Student: The target is bacterial Mini-ribonuclease 3: MDVSILENIKDKFGLADIDANGYSPLTLAFIGDSVFDLVVKTVVVERANRSANILHRKTSRIVRAQSQAQMVKWFIEKGILSDEELAIYKRGRNAKSPTTAKNASVGDYRKATGLEALIGYLYLKNRTSRIVELIKTGMELTDE

The starting minibinder is: SEEREARQRRALEELLAAVRAADPGDKAELERIQDAVFDLFDSADPTPEIDALLIIIDARLEQ

This is the structural model for those sequences.
């Protein structure tokens, strides 16, 4: 088995193991945005061999703040998040970002940031299977 | 439903009143109110009223 992308990055760049709980929620969201996007793009590409423009539109609908906020709404309603996971989400949701929310409501942007902070946290904890489970569930709950 | 929306409306009105009554220097109370707004919002659809309350609380916390 190949090592995870995280372990490979740490090994090849000589990075120390840093406790994920030591990062700010906005730093976690910074990483989580990319991880979320990677998973969604992988699914979208593997489902259909389409033009890049079509793939971008499909991906954008899933990763935008409004969609992520809806996923979190249902995760909370369905009791899907553990206490640990809920705590990390709330740290990200509660963090005030210096960025203005031009294409989403303030509330949607905060929920999306909370979700991305959770995904970033799980990534840095090397909980890849849990990340994929959450994103798969979120896509199913928001899909027809 | 109309009942769920009515309960959410009343809870928002109570939270707004709590923000208005809170001591401007009592950041712990403002943070408790903010958490209650977020908890209400977590399972609710977005509304302009919720967004407005979040903006008000942010402004108070930055004083």
């Amino acid at each position: 088995m190949d090592v995870s992308i995280l372990e490979n990055i740490k090994d090849k760049f000589g990075l120390a193991d840093i406790d994920a709980n030591g990062y700010s929620p906005l730093t976690l969201a910074f990483i989580g945005d990319s991880v979320f996007d990677l998973v969604v793009k992988t699914v979208v590409v593997e489902r259909a061999n389409r033009s890049a423009n079509i793939l971008h539109r499909k991906t954008s609908r899933i990763v935008r703040a409004q969609s992520q906020a809806q996923m979190v709404k249902w995760f909370i309603e369905k009791g899907i998040l553990s206490d640990e996971e809920l705590a990390i989400y709330k740290r990200g949701r509660n963090a005030k970002s210096p960025t203005t929310a031009k294409n989403a409501s303030v509330g949607d942007y905060r929920k999306a940031t909370g979700l991305e902070a959770l995904i970033g946290y799980l990534y840095l904890k090397n909980r890849t299977s849990r990340i994929v489970e959450l994103i798969k569930t979120g896509m199913e709950l928001t899909d027809e | 439903s109309e009942e769920r929306e009515a309960r959410q409306r009343r809870a928002l009105e109570e939270l707004l009143a709590a923000v208005r009554a809170a001591d401007p220097g009592d950041k712990a109370e403002l943070e408790r109110i903010q958490d209650a707004v977020f908890d209400l919002f977590d399972s609710a659809d977005p509304t302009p009223e919720i967004d407005a309350l979040l903006i008000i609380i942010d402004a108070r916390l930055e004083q």

Every structure here is computed rather than measured, so each effect on binding is a prediction.

Does D35→E + F41→Y + P46→F make this binder stickier to the target?

Tutor: No, it is predicted to be less sticky. On the binder's second helix, an acid lengthens and a ring gains a hydroxyl, while the following loop trades proline for phenylalanine. Neither design has a reliable pose, so contacts cannot explain the difference. The starting design remains the incumbent, the best so far.

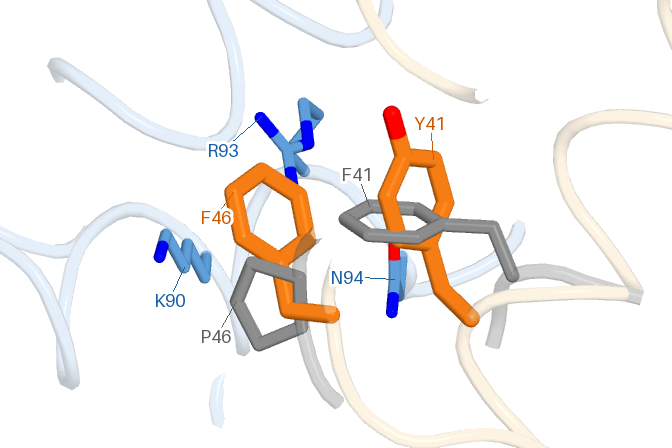
F41→Y and P46→F near target K90, R93 and N94, with the old binder laid onto the new pose, old side chains gray, new ones orange and target residues blue. Here and below, any dashes link polar atoms that lie close in one sampled model; only those that persist from model to model count as bonds in the text.

Student: Gain, loss or no change from F41→L + S43→V?

Tutor: A predicted gain. A credible pose appears, with binder L41 resting against target G107 and K111 and making a backbone hydrogen bond to K111. Binder V43, also on helix 2, only grazes target K73, I76 and E77. Leucine may fit where a rigid ring cannot, though neither mutation is tested alone. Both carry forward into the new incumbent.

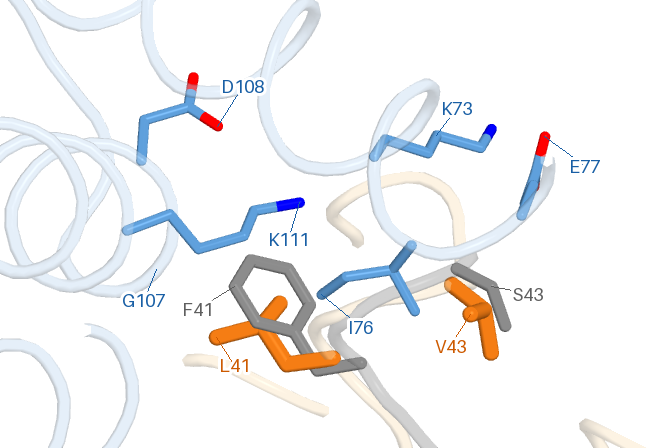
F41→L and S43→V with target K73, I76, E77, G107 and K111.

Student: In your view, is F38→Y + I55→N + E62→I a gain or a loss for binding?

Tutor: Seemingly a loss, as modelled. In the incumbent, F38 on helix 2 lies against target R93, N94 and R110. On binder helix 3, E62 forms a salt bridge with target K96, and I55 has no consistent partner. The candidate cannot be placed reliably, and no single mutation can be blamed.

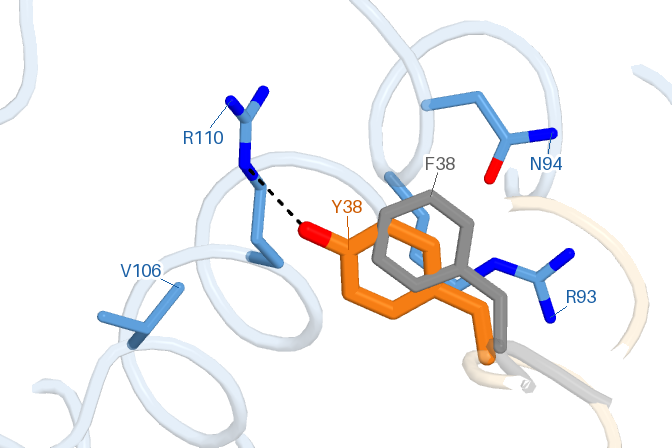
F38→Y with target R93, N94, V106 and R110.

Student: Predict the consequence of just F38→Y + I55→N for target engagement.

Tutor: Probably weaker engagement. Binder E62 is retained, yet the modelled pose is still uncertain. Removing its salt bridge is therefore not required for a setback: the added hydroxyl, the new asparagine or their combination suffices.

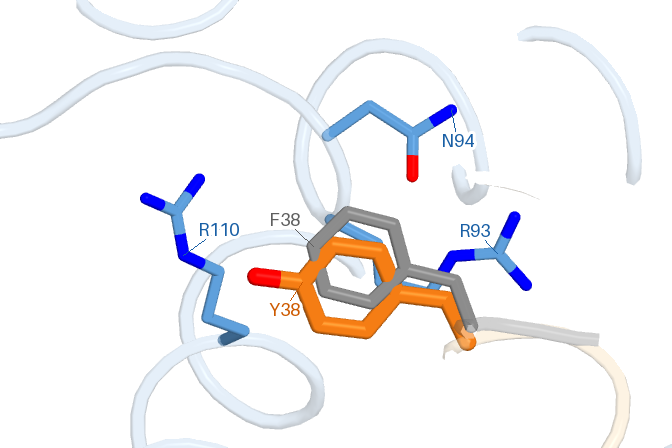
F38→Y beside target R93, N94 and R110.

Student: Does D42→E + D45→L + P46→E make the binder stickier?

Tutor: No, the prediction is less sticky. Binder D42 on helix 2 nestles against target I76, Y89 and R93, hydrogen bonding to the tyrosine and pairing with the arginine. In the binder's loop, D45 pairs with target K73, while P46 skims target S105 and D108. The candidate has no dependable pose. Lengthening one acid, removing another or adding one near target D108 could each contribute.

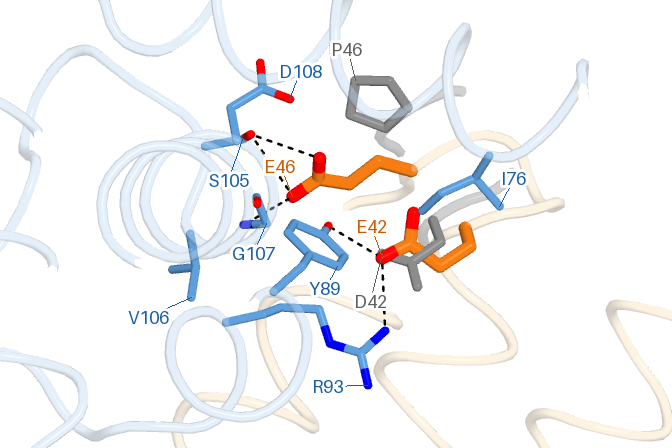
D42→E and P46→E with target I76, Y89, R93, S105 and D108.

Student: Gain, loss or no change from F38→Y alone?

Tutor: A computed loss. One added hydroxyl on the ring facing target R93, N94 and R110 leaves the pose unresolved. Perhaps this particular arrangement offers it too little room or no hydrogen-bond partner. The incumbent keeps F38.

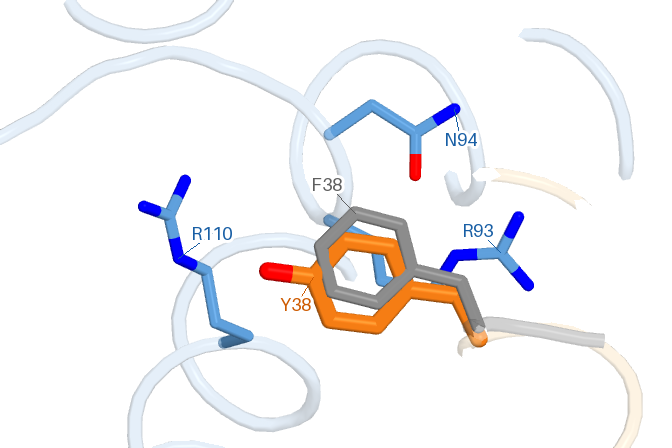
F38→Y among target R93, N94 and R110.

Student: Would you call L41→F + L54→P + E62→R a gain or a loss?

Tutor: Seemingly a large loss in predicted binding. No convincing pose remains, and there are several possible causes. A ring replaces the leucine against target G107 and K111, proline interrupts the backbone hydrogen bonding of binder helix 3 near target V106, and arginine puts positive charge where glutamate paired with target K96.

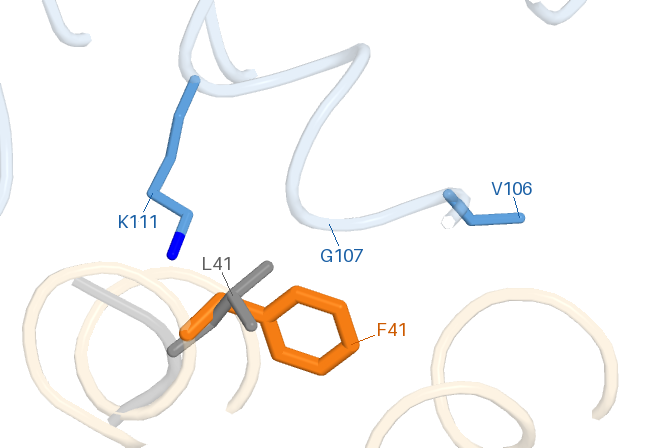
L41→F with target V106, G107 and K111.

Student: Predict the consequence of I55→D for engagement.

Tutor: Weaker engagement is expected. Binder I55 has no stable target contact in this incumbent, and the candidate, with a short acid in place of that hydrophobic side chain, has no trustworthy pose. Contacts do not explain the result.

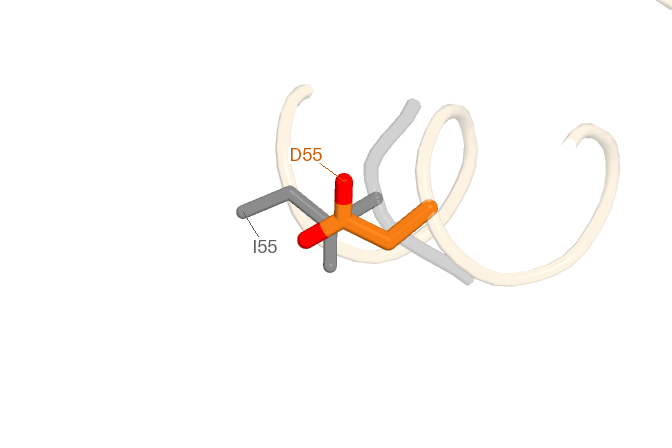
I55→D, with no target residue close enough to be drawn.

Student: Does D39→W + L41→Q + D51→L make it stickier?

Tutor: No, it is expected to be far less sticky. The incumbent's D39 on helix 2 forms salt bridges with target K90 and R93, and its D51 on helix 3 hydrogen bonds to the backbone of target G107. Both acids become hydrophobic, while the leucine against target G107 and K111 becomes polar. Any of these could account for the candidate's unsettled pose.

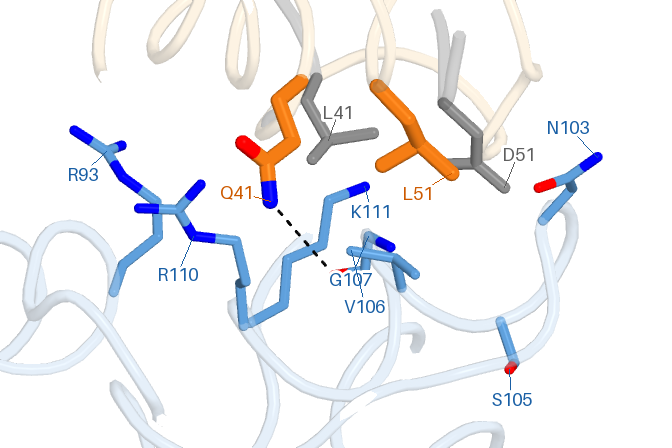
L41→Q and D51→L with target R93, S105, G107, R110 and K111.

Student: Gain, loss or no change from V37→Y + V43→S + E62→I?

Tutor: A large predicted gain. The new side chains make only light contact. On helix 2, Y37 brushes target V106 and R110 where valine had no regular partner, and the restored S43 grazes target K73. Binder I62 gives up the salt bridge and skims target N94, K96 and R110.

Elsewhere, binder L41 gains packing against target R93 and R110, and binder A44 gains a backbone hydrogen bond to target K111. Binder D35 loses its links to target R93 and N94, and binder D39 its bridge to target K90. This suggests that the interface settles differently. All three mutations enter the new incumbent, without separate credit.

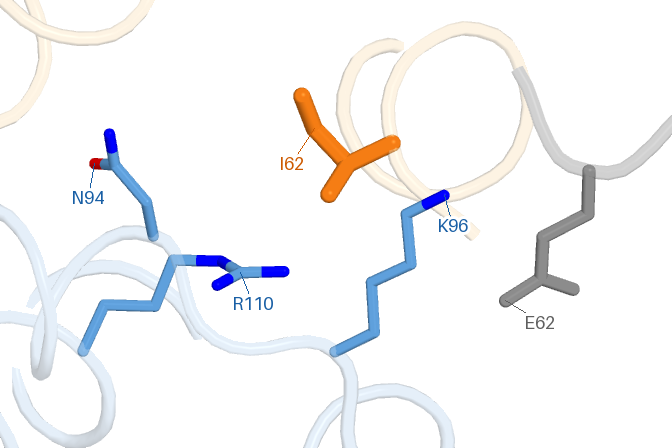
E62→I near target N94, K96 and R110, with the old binder laid onto the new pose.

Student: Is I33→L + F38→Y a gain or a loss, in your view?

Tutor: Seemingly neither; the prediction is a wash. Binder position 33 on helix 2 has no lasting target contact either way, and Y38 lies against target R93 and N94 as phenylalanine does. The hydroxyl that hurt earlier appears tolerable in this setting. The incumbent stays.

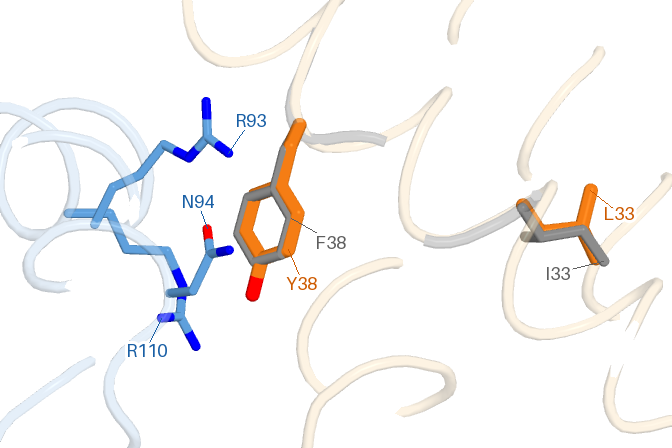
F38→Y and I33→L with target R93, N94 and R110.

Student: Predict what D42→V + D51→E does to engagement.

Tutor: Probably much weaker engagement. In the model, binder V42 still touches target R93 and makes a backbone hydrogen bond to target K111, but loses the salt bridge and the contacts with target I76 and Y89. Binder F38 and L41 also lose their packing against target R93. Binder E51 stays against target S105 and adds a hydrogen bond to the backbone of target V106. Losing D42 looks the likelier cause, though it is not isolated.

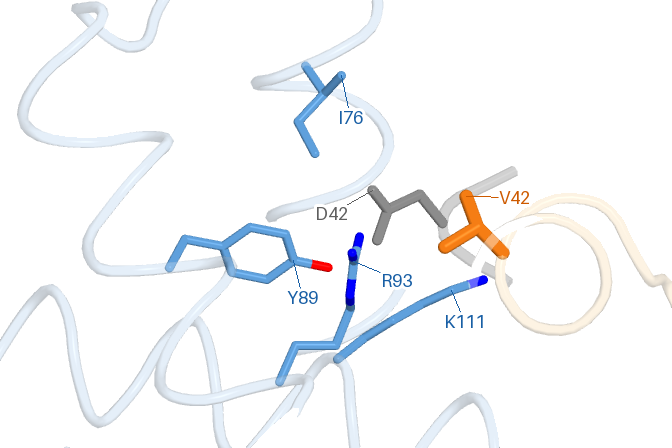
D42→V with target I76, Y89, R93 and K111.

Student: Does the reversal I62→E make the binder stickier?

Tutor: No, far less sticky by prediction. Glutamate replaces isoleucine's light contacts with packing against target K96 and a salt bridge to target R110, but binder A44 loses its backbone hydrogen bond to target K111. This isolates I62 as important to the incumbent, perhaps because it permits better overall seating. An extra salt bridge need not improve a design.

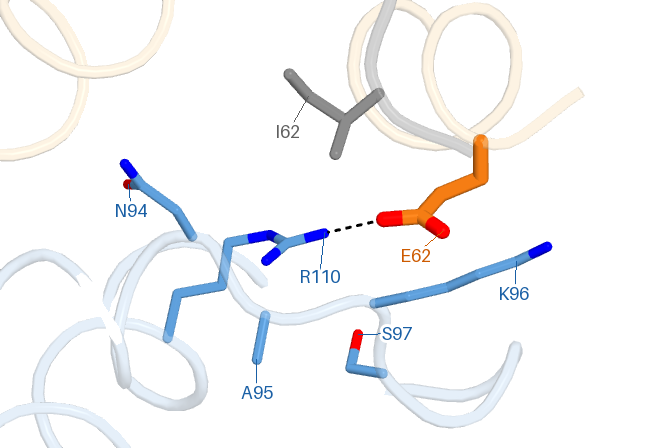
I62→E with target N94, K96 and R110.

Student: Gain, loss or no change from L41→M?

Tutor: A modelled loss. Methionine keeps the packing against target G107 and R110 and the backbone hydrogen bond to K111, but no longer packs against R93 or K111. Binder A44's hydrogen bond also disappears. Branched leucine seems to fill this site better than a slender, flexible chain.

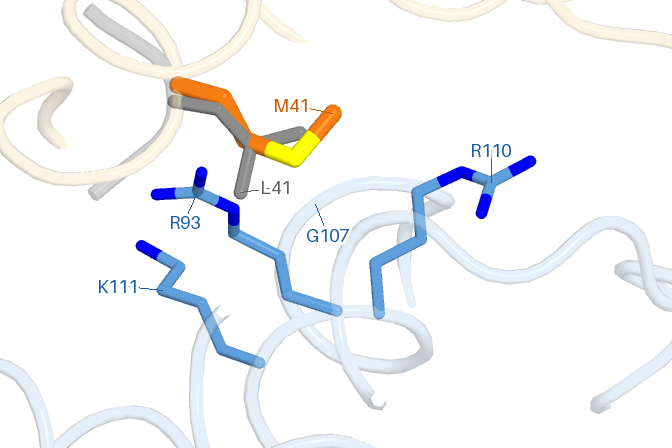
L41→M with target R93, G107, R110 and K111.

Student: Would you judge R4→L + I55→W + D58→Y a gain or a loss?

Tutor: Seemingly a large loss, as computed. Binder I55 and D58 on helix 3 now both rest on target V106, and D58 pairs with target R110. The candidate lacks a reliable pose, possibly because bulky rings crowd this patch and the salt bridge is sacrificed. Removing helix 1's R4 from beside the like-charged target K73 does not rescue it.

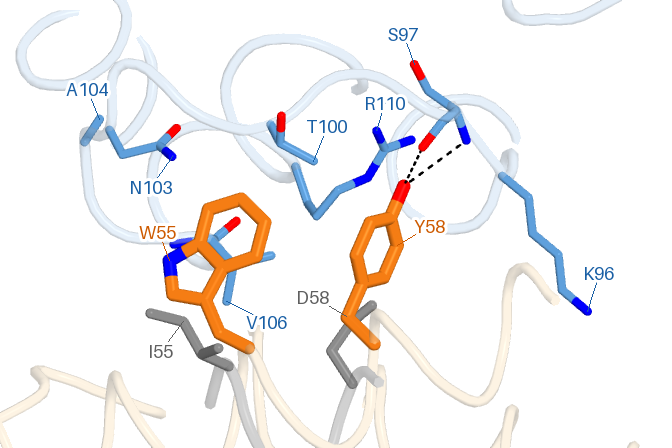
D58→Y and I55→W with target T100, A104, V106 and R110.

Student: Predict the consequence of F38→L + P46→R for engagement.

Tutor: Much weaker engagement is expected. Binder L38 stays against target R93 and N94 and adds a backbone hydrogen bond to R93. Where proline merely grazes target D108, binder R46 forms a salt bridge with it and hydrogen bonds to target Q66. Binder I62 also gains packing against target R110. However, binder A44 loses its hydrogen bond to target K111, and binder D51 its packing against target S105. The new contacts may come at the expense of overall fit, but they leave the size of the loss unexplained.

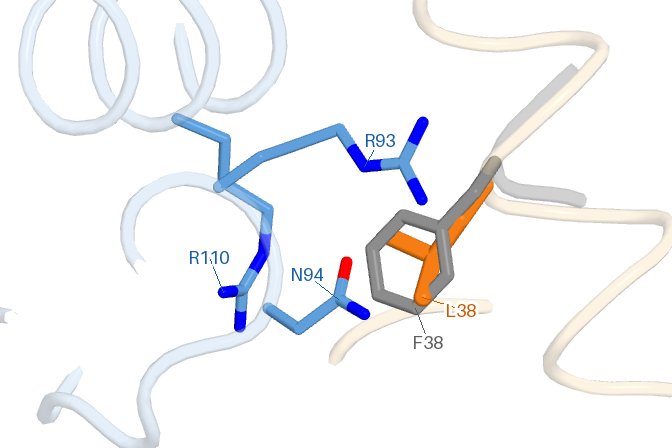
F38→L with target R93, N94 and R110.

Student: Does L54→P alone make the binder stickier?

Tutor: No, it is predicted to be far less sticky. Binder L54 only brushes target G107, yet proline leaves no credible pose. The likely reason is structural: proline lacks the backbone NH that a helix needs and could distort helix 3.

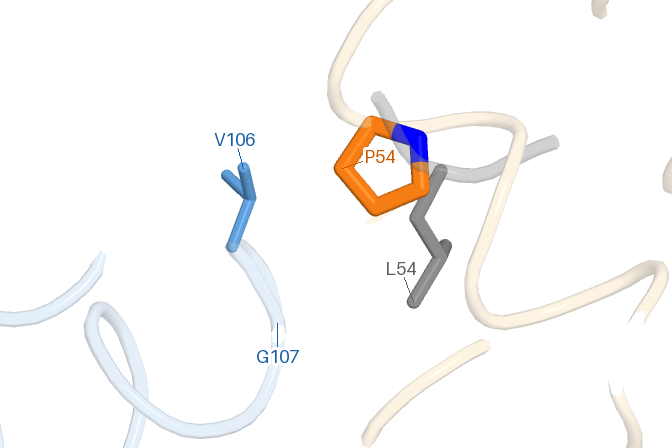
L54→P near target V106 and G107.

Student: Gain, loss or no change from R4→I + D58→H?

Tutor: A large computed loss, with no dependable pose. Histidine is mostly neutral and is unlikely to replace binder D58's salt bridge to target R110, beside target V106. That seems a likelier cause than removing binder R4 from near target K73, but these two binder positions only change together, so their effects cannot be separated.

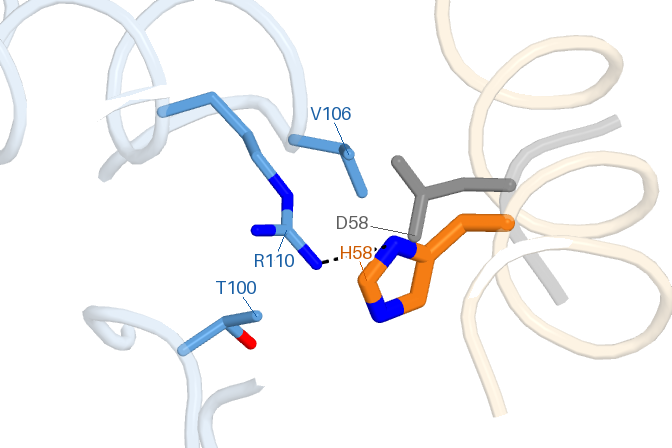
D58→H with target T100, V106 and R110.

Student: In your view, is I55→N alone a gain or a loss?

Tutor: Seemingly a gain in predicted binding. Like isoleucine, asparagine rests against target V106, but it also hydrogen bonds to the backbone of target A104 and V106. Its small, neutral amide appears well suited to that stretch of backbone. The earlier losing candidates with N55 come from a different incumbent and also carry F38→Y, which is harmful there by itself. Aspartate's loss likewise belongs to that incumbent, where position 55 has no regular partner. N55 carries forward.

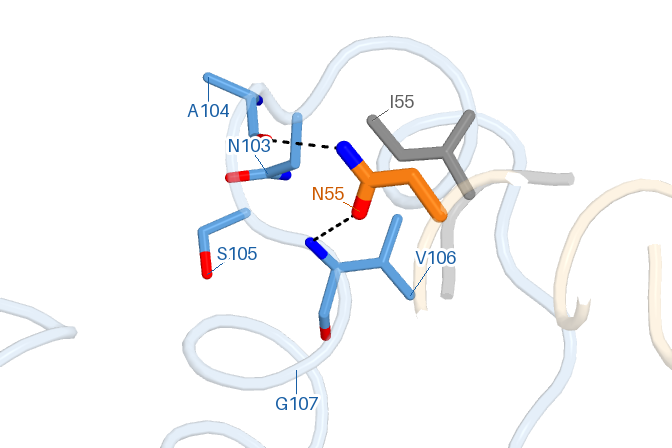
I55→N with target N103, A104, S105, V106 and G107.

Student: Which design is best overall?

Tutor: This incumbent, which differs from the start by V37→Y + F41→L + I55→N + E62→I. It is predicted to bind far better, with a confidently modelled interface. Its sequence is: SEEREARQRRALEELLAAVRAADPGDKAELERIQDAYFDLLDSADPTPEIDALLNIIDARLIQ

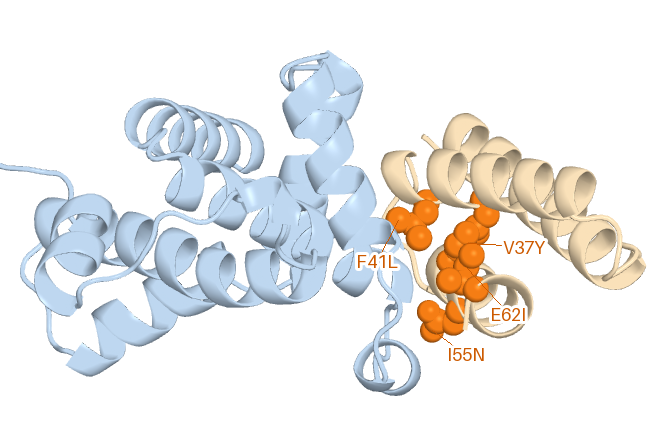
The final complex, with the target pale blue, the binder pale orange and the side chains that differ from the start as orange spheres.

Student: What does this target want from a binder?

Tutor: The predictions favor well-fitted hydrophobic side chains and well-placed acids against a surface rich in arginine and lysine. On binder helix 2, that means leucine at 41 against target R93, G107, R110 and K111, phenylalanine at 38 against target R93 and N94, and aspartate at 42 linking target Y89 and R93. In the binder's loop, D45 pairs with target K73.

On helix 3, they favor asparagine at 55 for the backbone of target A104 and V106, aspartate at 58 for target R110, and isoleucine rather than glutamate at 62. Single mutations support the choices at 41, 55 and 62, whereas the case for the acids rests on contacts and combined mutations.

They argue against proline within helix 3, replacing L41 and, less certainly, bulky rings at 55 and 58. Tyrosine at 38 is at best neutral. Nor do they reward every added salt bridge: several weaker candidates lose the hydrogen bond between binder A44 and target K111, even as some gain charge pairs, so each mutation is best judged by its effect on the whole interface.